# Side-chain swaps in a nanobody modelled against a RelE/StbE-family toxin

The nanobody covered a mostly helical surface of its target, a bacterial mRNA interferase toxin of the RelE/StbE family from a type II toxin-antitoxin system. On this surface, hydrophobic side chains lay among lysines, glutamates and an arginine. All structures and binding outcomes described here were computed, and none was measured.

Target sequence: MTYKLIFTEQYEKRLRKFIKKHPEVLSQYEKTIKLLEVNPHHPSLRLHKLSGKLSDLHSVSINISYRITLELIFTKKEIIPVEIGSHDEVY

Starting nanobody, numbered sequentially along the chain: QVQLVESGGGMVQPGGSLRLSCAASGFTFSDYWMHWVRRAPGKGPEWVSTISYNGKLKSYADSVEGRFTISRDNAKNTLYLQMNSLKPEDTALYYCAKLNWNPGEPATLYWGQGTQVTVSS

Modelled complex:
């Protein structure tokens, strides 16, 4: 059973800026999105729950430099990306 | 077998317009994001534009934003690039591309053969 990604307008705006700044990451980004749909717990994603002010969010890695923060809704099998960028940009 | 066939290139004067097409086959076109990449003489590949699988998200390199428009027709399995206000620096071989990835493999891009765009007075 796969997860459904739900792209909000706010996330899409952030994603457009990210893609423009980092077009070299596009294939890794698309891979990350497809892997999230199939298995969000895949070890290469390094899924982990965020602490503190970002409670209820998770983070996954695109590569060593960039990540996606997201809501993971287990009961509905839904993933809602929130932010994308480097460590400093998403926290 | 995956095929991407670009067309619509040609020679045009500065300030002119061209519309590129990319005919896709051998995969479910509507499941993939699509990309335009160009290669100018003596240079490596340069990303031009990206469109999401349903066409709602579009992104452009700074060098072409405001002049180029990416679009897709999922019923016709075709990707488009409308190029307006063309400049000599837009001269390049233009490729459409899709993600080439399966679980357990590294992510790469599959490219067509390209269509030549030449902007010259």
């Amino acid at each position: 059973m796969t997860y459904k990604l739900i792209f909000t307008e706010q996330y899409e705006k952030r994603l457009r800026k990210f893609i423009k700044k980092h077009p070299e990451v596009l294939s890794q980004y698309e891979k990350t999105i497809k892997l999230l749909e199939v298995n969000p717990h895949h070890p290469s994603l390094r899924l982990h729950k965020l602490s503190g002010k970002l409670s209820d969010l998770h983070s996954v890695s695109i590569n060593i430099s960039y990540r996606i923060t997201l809501e993971l809704i287990f009961t509905k099998k839904e993933i809602i990306p929130v932010e994308i960028g480097s460590h400093d940009e998403v926290y | 077998q995956v095929q991407l066939v670009e067309s619509g290139g040609g020679m045009v004067q500065p300030g002119g317009s061209l519309r590129l097409s990319c005919a896709a086959s051998g995969f479910t076109f509507s499941d993939y994001w699509m990309h335009w990449v160009r290669r100018a003489p003596g240079k490596g590949p340069e990303w031009v534009s990206t469109i999401s699988y349903n066409g709602k998200l579009k992104s452009y390199a700074d060098s072409v934003e405001g002049r180029f428009t990416i679009s897709r027709d999922n019923a016709k399995n075709t990707l488009y690039l409308q190029m307006n206000s063309l400049k000599p620096e837009d001269t390049a071989l233009y490729y459409c591309a899709k993600l080439n990835w399966n679980p357990g493999e590294p992510a790469t891009l599959y490219w067509g053969q390209g269509t030549q765009v030449t902007v010259s007075s």

In the starting model, binder CDR2 and the nearby framework covered the target from Glu12 to Leu26. CDR1 met target Phe7, Leu26, Tyr29, Glu30 and Lys34, while CDR3 lay along the helical stretch from Ser27 to Leu35. Each design was made from the best design so far and compared with it.

## 1. K58Y

With K58Y in CDR2, the nanobody ranked about the same as the start, and the swap was not kept. Lysine and tyrosine alike only grazed target Arg16, which suggested that this side chain contributed little. Elsewhere, binder Asp62 stopped packing against target Lys20, at no evident cost.

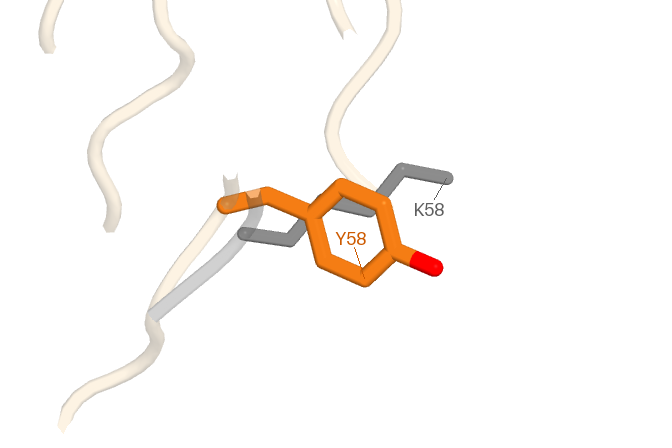
K58Y is shown with the old side chain in gray and the new one in orange; target residues, blue in the close-ups, are too distant to appear here. In every panel, a dashed line is a polar contact in that particular model; the description keeps to bonds found in a majority of the models.

## 2. W33Y

The CDR1 swap W33Y was predicted to bind far worse. Binder Trp33 had rested against target Phe7, Tyr29 and Glu30, whereas the tyrosine variant could not be placed reliably on the target. A single ring probably could not cover this partly aromatic patch as the broader indole had. Tryptophan was retained.

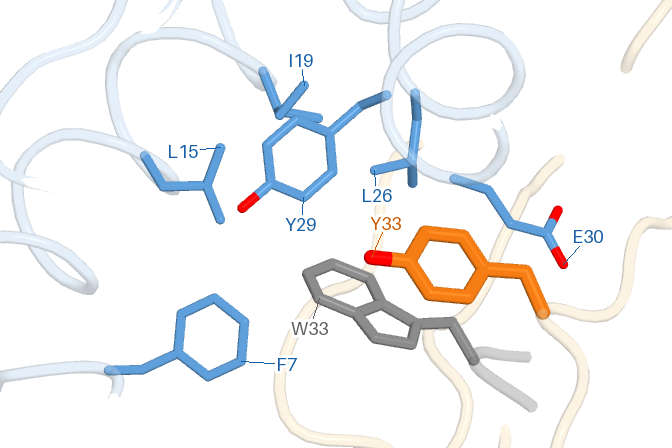
W33Y is shown with target Phe7, Leu15, Ile19, Leu26, Tyr29 and Glu30.

## 3. L99D

Predicted affinity was much lower after L99D in CDR3, and the swap was dropped. Binder Leu99 had lain against target Ser27, Glu30 and Lys34; with aspartate, no dependable binding arrangement emerged. The swap removed nonpolar surface and would have put a negative charge near target Glu30, either of which could have contributed.

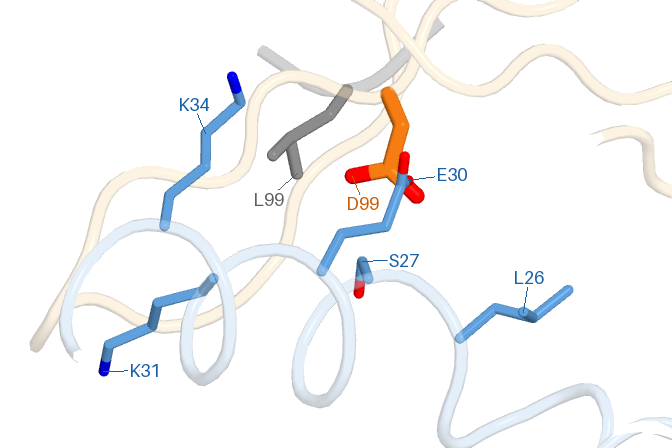
L99D, overlaid on the earlier design's pose, is shown with target Leu26, Ser27, Glu30, Lys31 and Lys34.

## 4. L57T

The design carrying L57T in CDR2 ranked far worse than the start and was set aside. Binder Leu57 had contacted target Glu12, Leu15 and Arg16, but the threonine variant's position on the target was uncertain. Shorter and more polar, threonine may have failed to reach Leu15 and the aliphatic parts of its charged neighbours.

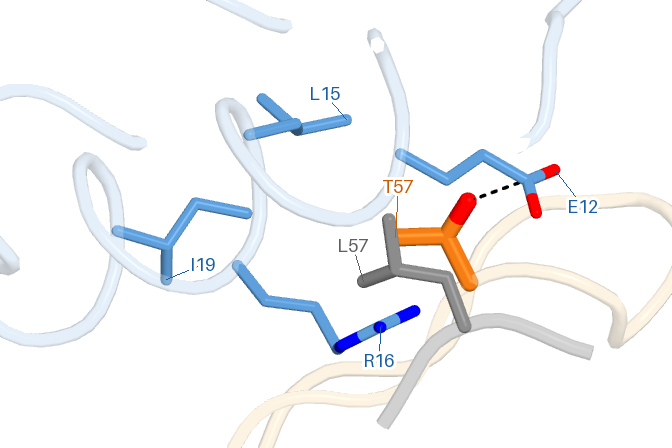
L57T is shown beside target Glu12, Leu15, Arg16 and Ile19.

## 5. L99Y

L99Y made the modelled interaction much weaker, so leucine stayed. In place of the packing of binder Leu99 against target Ser27, Glu30 and Lys34, there was no trustworthy complex to inspect. Together with the aspartate result, this suggested a site suited to a nonpolar side chain of moderate size.

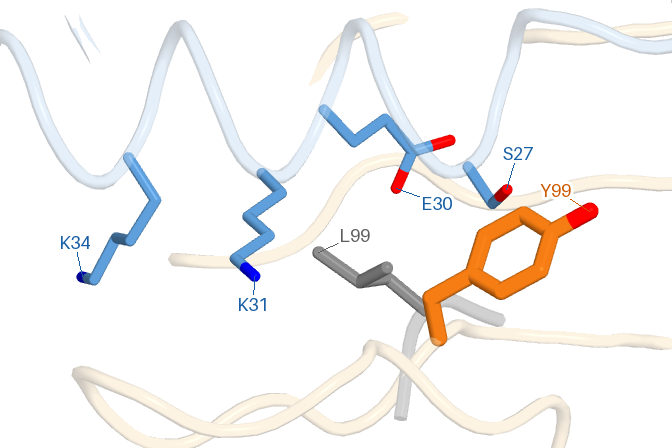
L99Y is shown with target Ser27, Glu30, Lys31 and Lys34.

## 6. W101P

With W101P in CDR3, the nanobody was predicted to bind far worse, and the start remained the best design so far. Binder Trp101 had covered target Lys31 and Leu35, while the proline variant found no convincing placement. Proline both removed the large ring and restricted the backbone, so either lost packing or an altered loop could have been responsible.

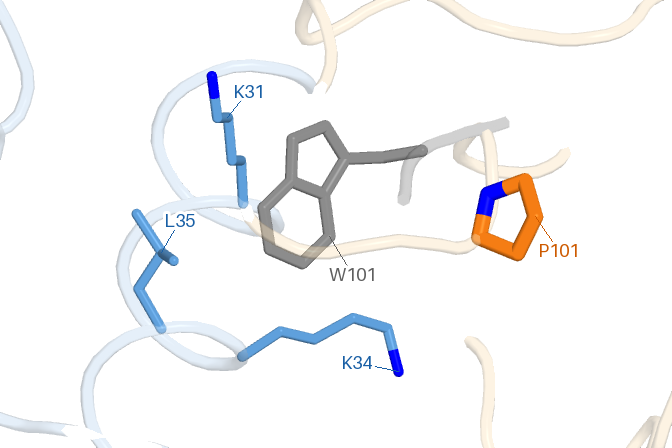
W101P is shown near target Lys31, Lys34 and Leu35.

## 7. L109Y

The CDR3 swap L109Y gave a higher predicted affinity and was carried forward. Binder Leu109 had touched only target Ser27. Tyrosine packed against both Leu26 and Ser27 and formed hydrogen bonds to the Ser27 backbone and to Glu30. Its longer reach and hydroxyl group probably suited this mixed polar and nonpolar patch, outweighing the loss of packing between binder Asp62 and target Lys20.

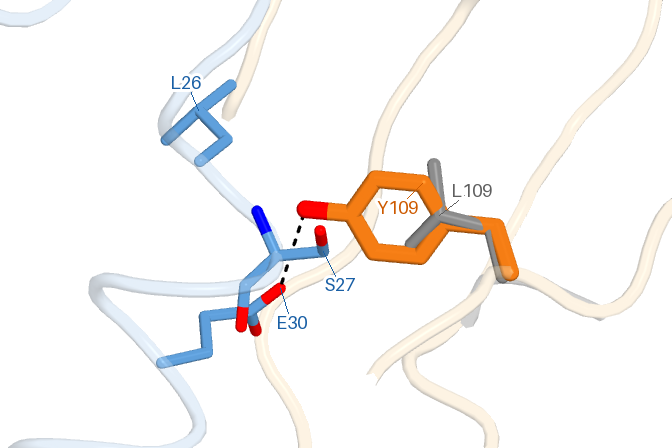
L109Y is shown with target Leu26, Ser27 and Glu30.

## 8. W101E

Added to the L109Y design, W101E left predicted affinity about unchanged and was not adopted. Binder Trp101 had lain across target Lys31, Lys34 and Leu35; glutamate kept the Lys34 contact and made a salt bridge there. The backbone of binder Glu105 also gained a hydrogen bond to target Lys31, and binder Ala107 reached target Gln28. These gains may have offset the missing ring, and they made backbone restriction the likelier explanation for the proline result.

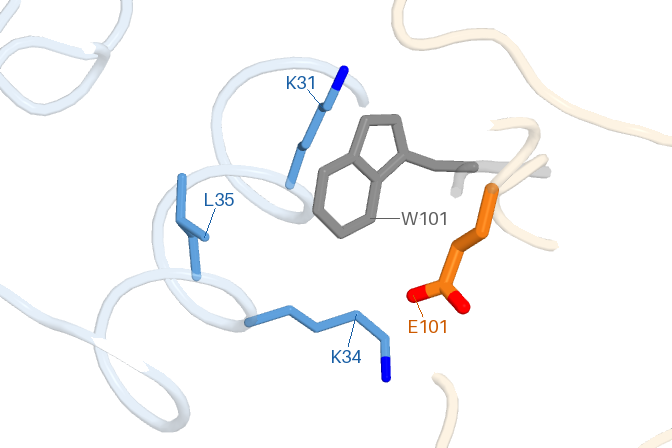
W101E is shown alongside target Lys31, Lys34 and Leu35.

## 9. L99Y

Repeated in the presence of binder Tyr109, L99Y again ranked far worse and was discarded. This time the variant could be placed: tyrosine contacted target Ser27, Glu30 and Lys31, where leucine had contacted Ser27, Glu30 and Lys34. That modest shift did not by itself explain so large a decline, although the bulky ring may have fitted poorly against the helix.

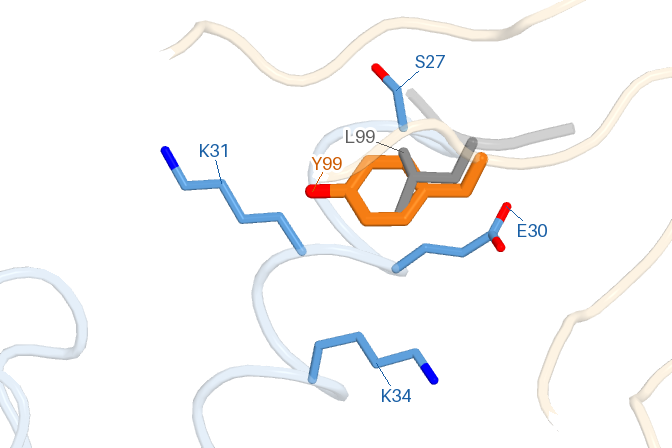
L99Y is shown against target Ser27, Glu30, Lys31 and Lys34.

## 10. Y32K

The modelled interaction became much weaker with Y32K in CDR1, and tyrosine was kept. Binder Tyr32 had packed against target Lys34, whereas lysine made no lasting contact, and binder Leu99 lost its contact with Lys34 as well. An aromatic ring can lie along the hydrocarbon part of a lysine, but a second positive charge was probably repelled.

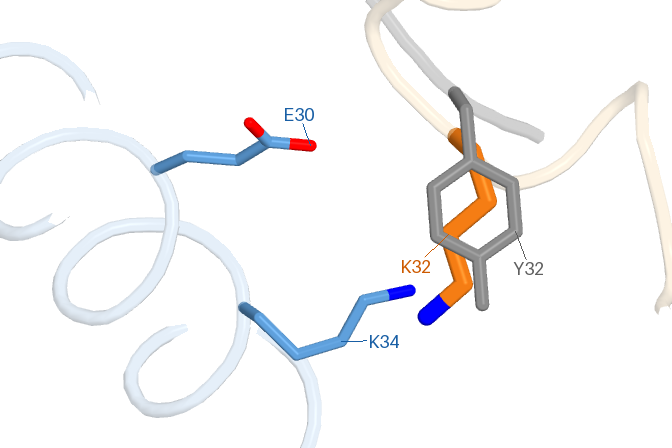
Y32K is shown with target Glu30 and Lys34.

## 11. L57F

The L57F variant was predicted to bind better, making L57F/L109Y the best design so far. Binder Leu57 had contacted target Glu12 and Leu15 in the parent, and phenylalanine extended this to Arg16 and Ile19. Binder Trp33 and Ser59 meanwhile stopped packing against target Ile19, and Ser59 lost its hydrogen bond to the Arg16 backbone. The order of threonine, leucine and phenylalanine suggested that this helix face rewarded a larger hydrophobic side chain.

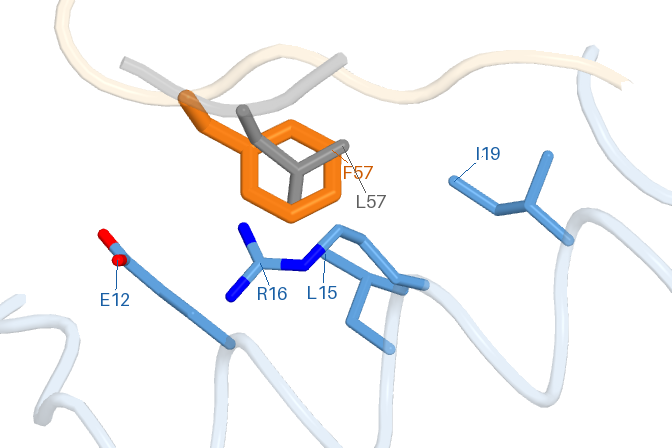
L57F is shown with target Glu12, Leu15, Arg16 and Ile19.

## 12. T108H

T108H in CDR3 ranked about level with L57F/L109Y and was not carried forward. Threonine and histidine each made only marginal contact with target Ser27. Although adjacent to binder Tyr109, this side chain appeared to have little part in the interface.

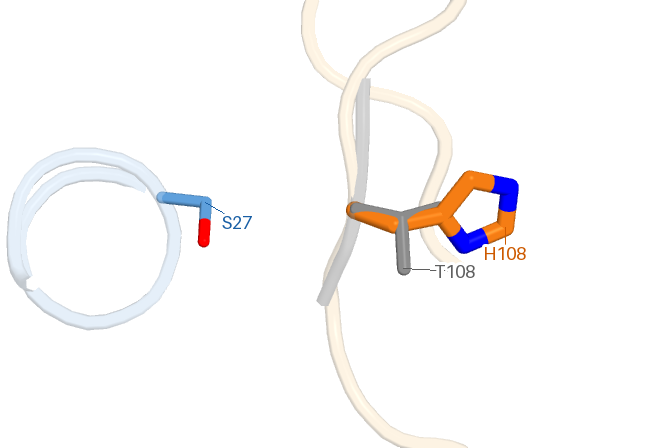
T108H is shown near target Ser27.

## 13. Y109E

Predicted affinity was far lower with Y109E, so tyrosine remained. Binder Tyr109 had packed against target Leu26 and Ser27 and hydrogen-bonded to their backbones and to Glu30. Glutamate held no consistent contact, and binder Ala107 also lost its packing against target Ser27. A carboxylate cannot donate hydrogen bonds as the tyrosine hydroxyl does, and it was probably repelled by target Glu30.

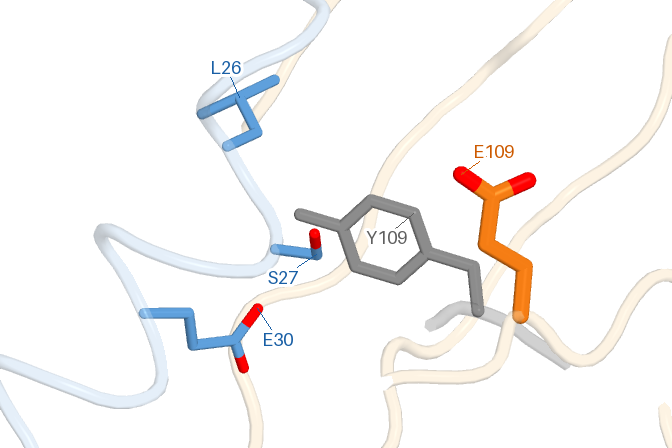
Y109E is shown beside target Leu26, Ser27 and Glu30.

## 14. D31E

After D31E in CDR1, the modelled interaction was about as strong as before, and aspartate was retained. Both acidic side chains merely brushed target Lys34. The extra methylene group preserved the charge but brought no salt bridge, consistent with a peripheral position.

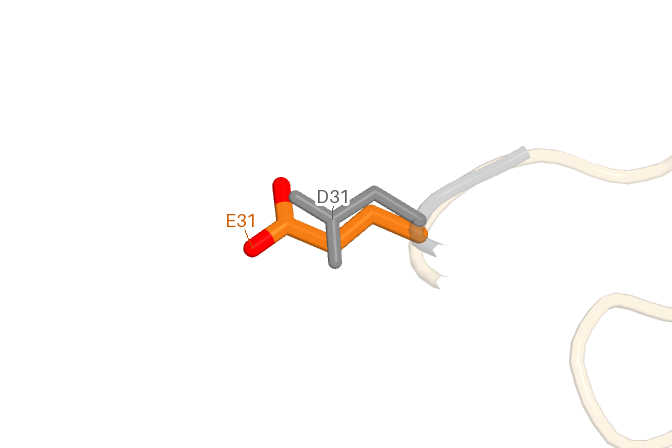
D31E is shown with no target residue near enough to be drawn.

## 15. K58E

The K58E design was predicted to bind about as well as its parent and was not kept. Binder Lys58 had scarcely reached target Arg16, while Glu58 hydrogen-bonded to it through the binder backbone. Such a bond needs no particular side chain, and the similar results for lysine, tyrosine and glutamate pointed to a tolerant position.

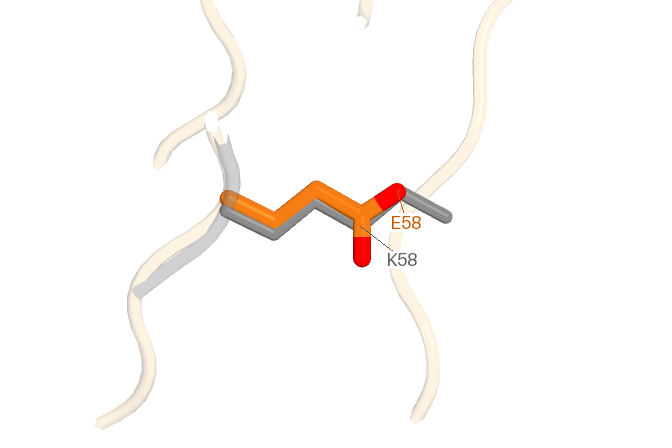
K58E is shown without target residues, none being close enough to draw.

## 16. G104D

G104D in CDR3 ranked better and joined L57F/L109Y in the best design so far. Binder Gly104 had made no stable contact, and aspartate only skirted target Lys31 and His42. Nearby, however, the backbones of binder Pro103 and Glu105 gained hydrogen bonds to target Lys31. Binder Leu99 exchanged target Ser27 for Lys31, and binder Trp101 lost its Lys31 contact. The benefit may therefore have been indirect, arising from a loop shape or charge that better accommodated this lysine.

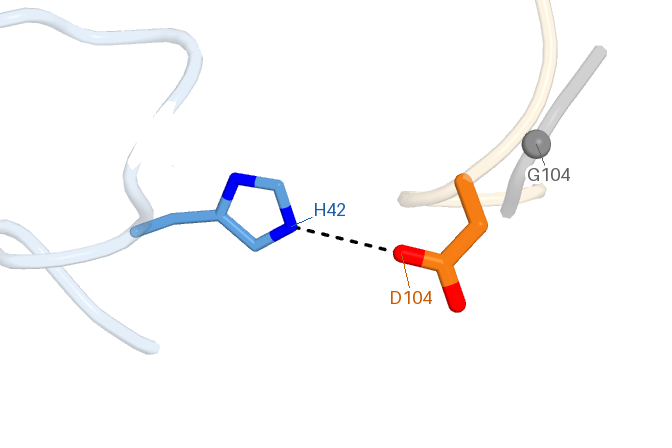
G104D is shown with target His42.

## 17. S59R

The CDR2 swap S59R led to a much lower predicted affinity and was rejected. Binder Ser59 had only lightly touched target Arg16 and Ile19, yet the arginine variant could not be positioned with confidence. Lost contacts offered little explanation. More plausibly, a long, positive side chain crowded the interface and was repelled by target Arg16 and Lys20.

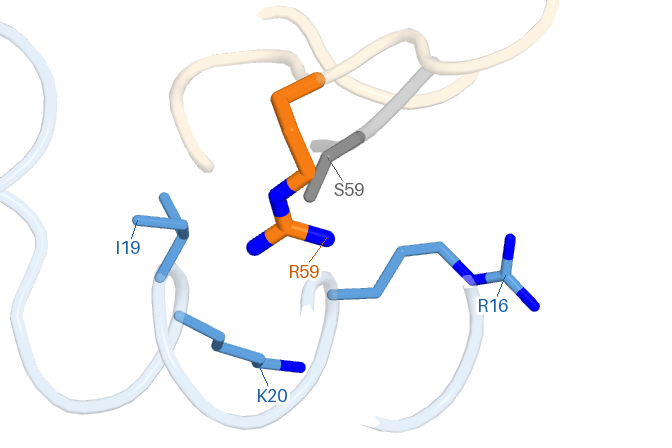
S59R is shown among target Arg16, Ile19 and Lys20.

## 18. L99N

With L99N, the design ranked worse, and leucine was again retained. Binder Leu99 had packed against target Glu30 and Lys31. Asparagine contacted Ser27 and Glu30, hydrogen-bonding to the Ser27 backbone and to Glu30, and binder Trp101 regained target Lys31. However, binder Asp31 and Tyr32 lost their contacts with target Lys34, and binder Tyr109 lost its hydrogen bond to the target Leu26 backbone. The new polar contacts apparently did not repay these losses and the cost of burying an amide.

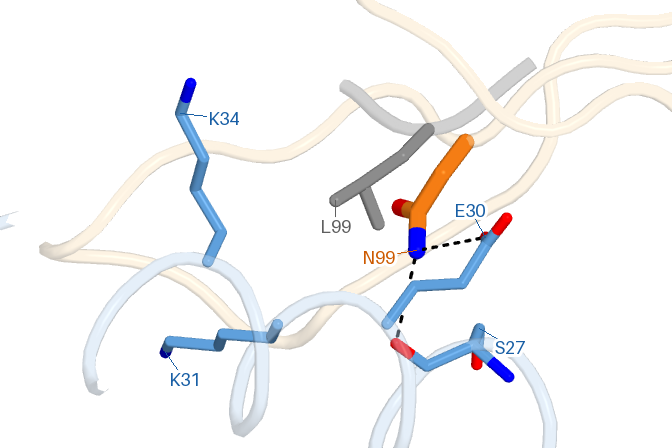
L99N is shown with target Ser27, Glu30, Lys31 and Lys34.

## The best design overall

The best design was L57F/G104D/L109Y. It ranked far better than the start, and its interface was predicted with confidence.

Final nanobody sequence: QVQLVESGGGMVQPGGSLRLSCAASGFTFSDYWMHWVRRAPGKGPEWVSTISYNGKFKSYADSVEGRFTISRDNAKNTLYLQMNSLKPEDTALYYCAKLNWNPDEPATYYWGQGTQVTVSS

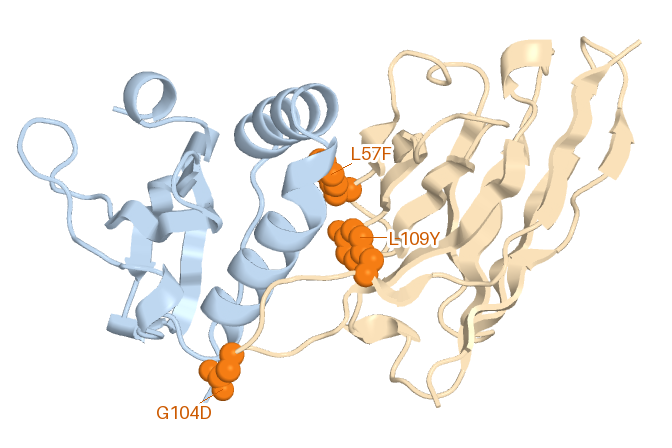
The whole final complex is shown with the target in pale blue, the binder in pale orange and the L57F/G104D/L109Y side chains as orange spheres.

## What this target wants from a binder

The predictions favored aromatic side chains spread across the helical surface. Binder Phe57 covered target Glu12, Leu15, Arg16 and Ile19, and binder Trp33 met target Phe7, Tyr29 and Glu30, where tyrosine was no substitute. Binder Tyr109 combined packing with hydrogen bonds around target Leu26, Ser27 and Glu30, while binder Tyr32 lay against target Lys34. At binder position 99, the medium-sized, nonpolar leucine outranked aspartate, asparagine and tyrosine.

The models also favored aspartate at binder position 104, with the neighbouring backbone hydrogen-bonded to target Lys31. Binder His35 and Trp47 contacted the target, and binder Asp62 and Glu65 formed salt bridges with target Lys20, but their importance was not tested. Binder positions 31, 58 and 108 tolerated the swaps tried, and position 101 accepted glutamate in place of tryptophan.

The predictions disfavored placing like charges together, as with acids at binder positions 99 or 109 near target Glu30, lysine at 32 near target Lys34, or arginine for the small serine at 59 near target Arg16. They also argued against smaller side chains at binder positions 33 and 57, a bulky ring at 99 and proline at 101.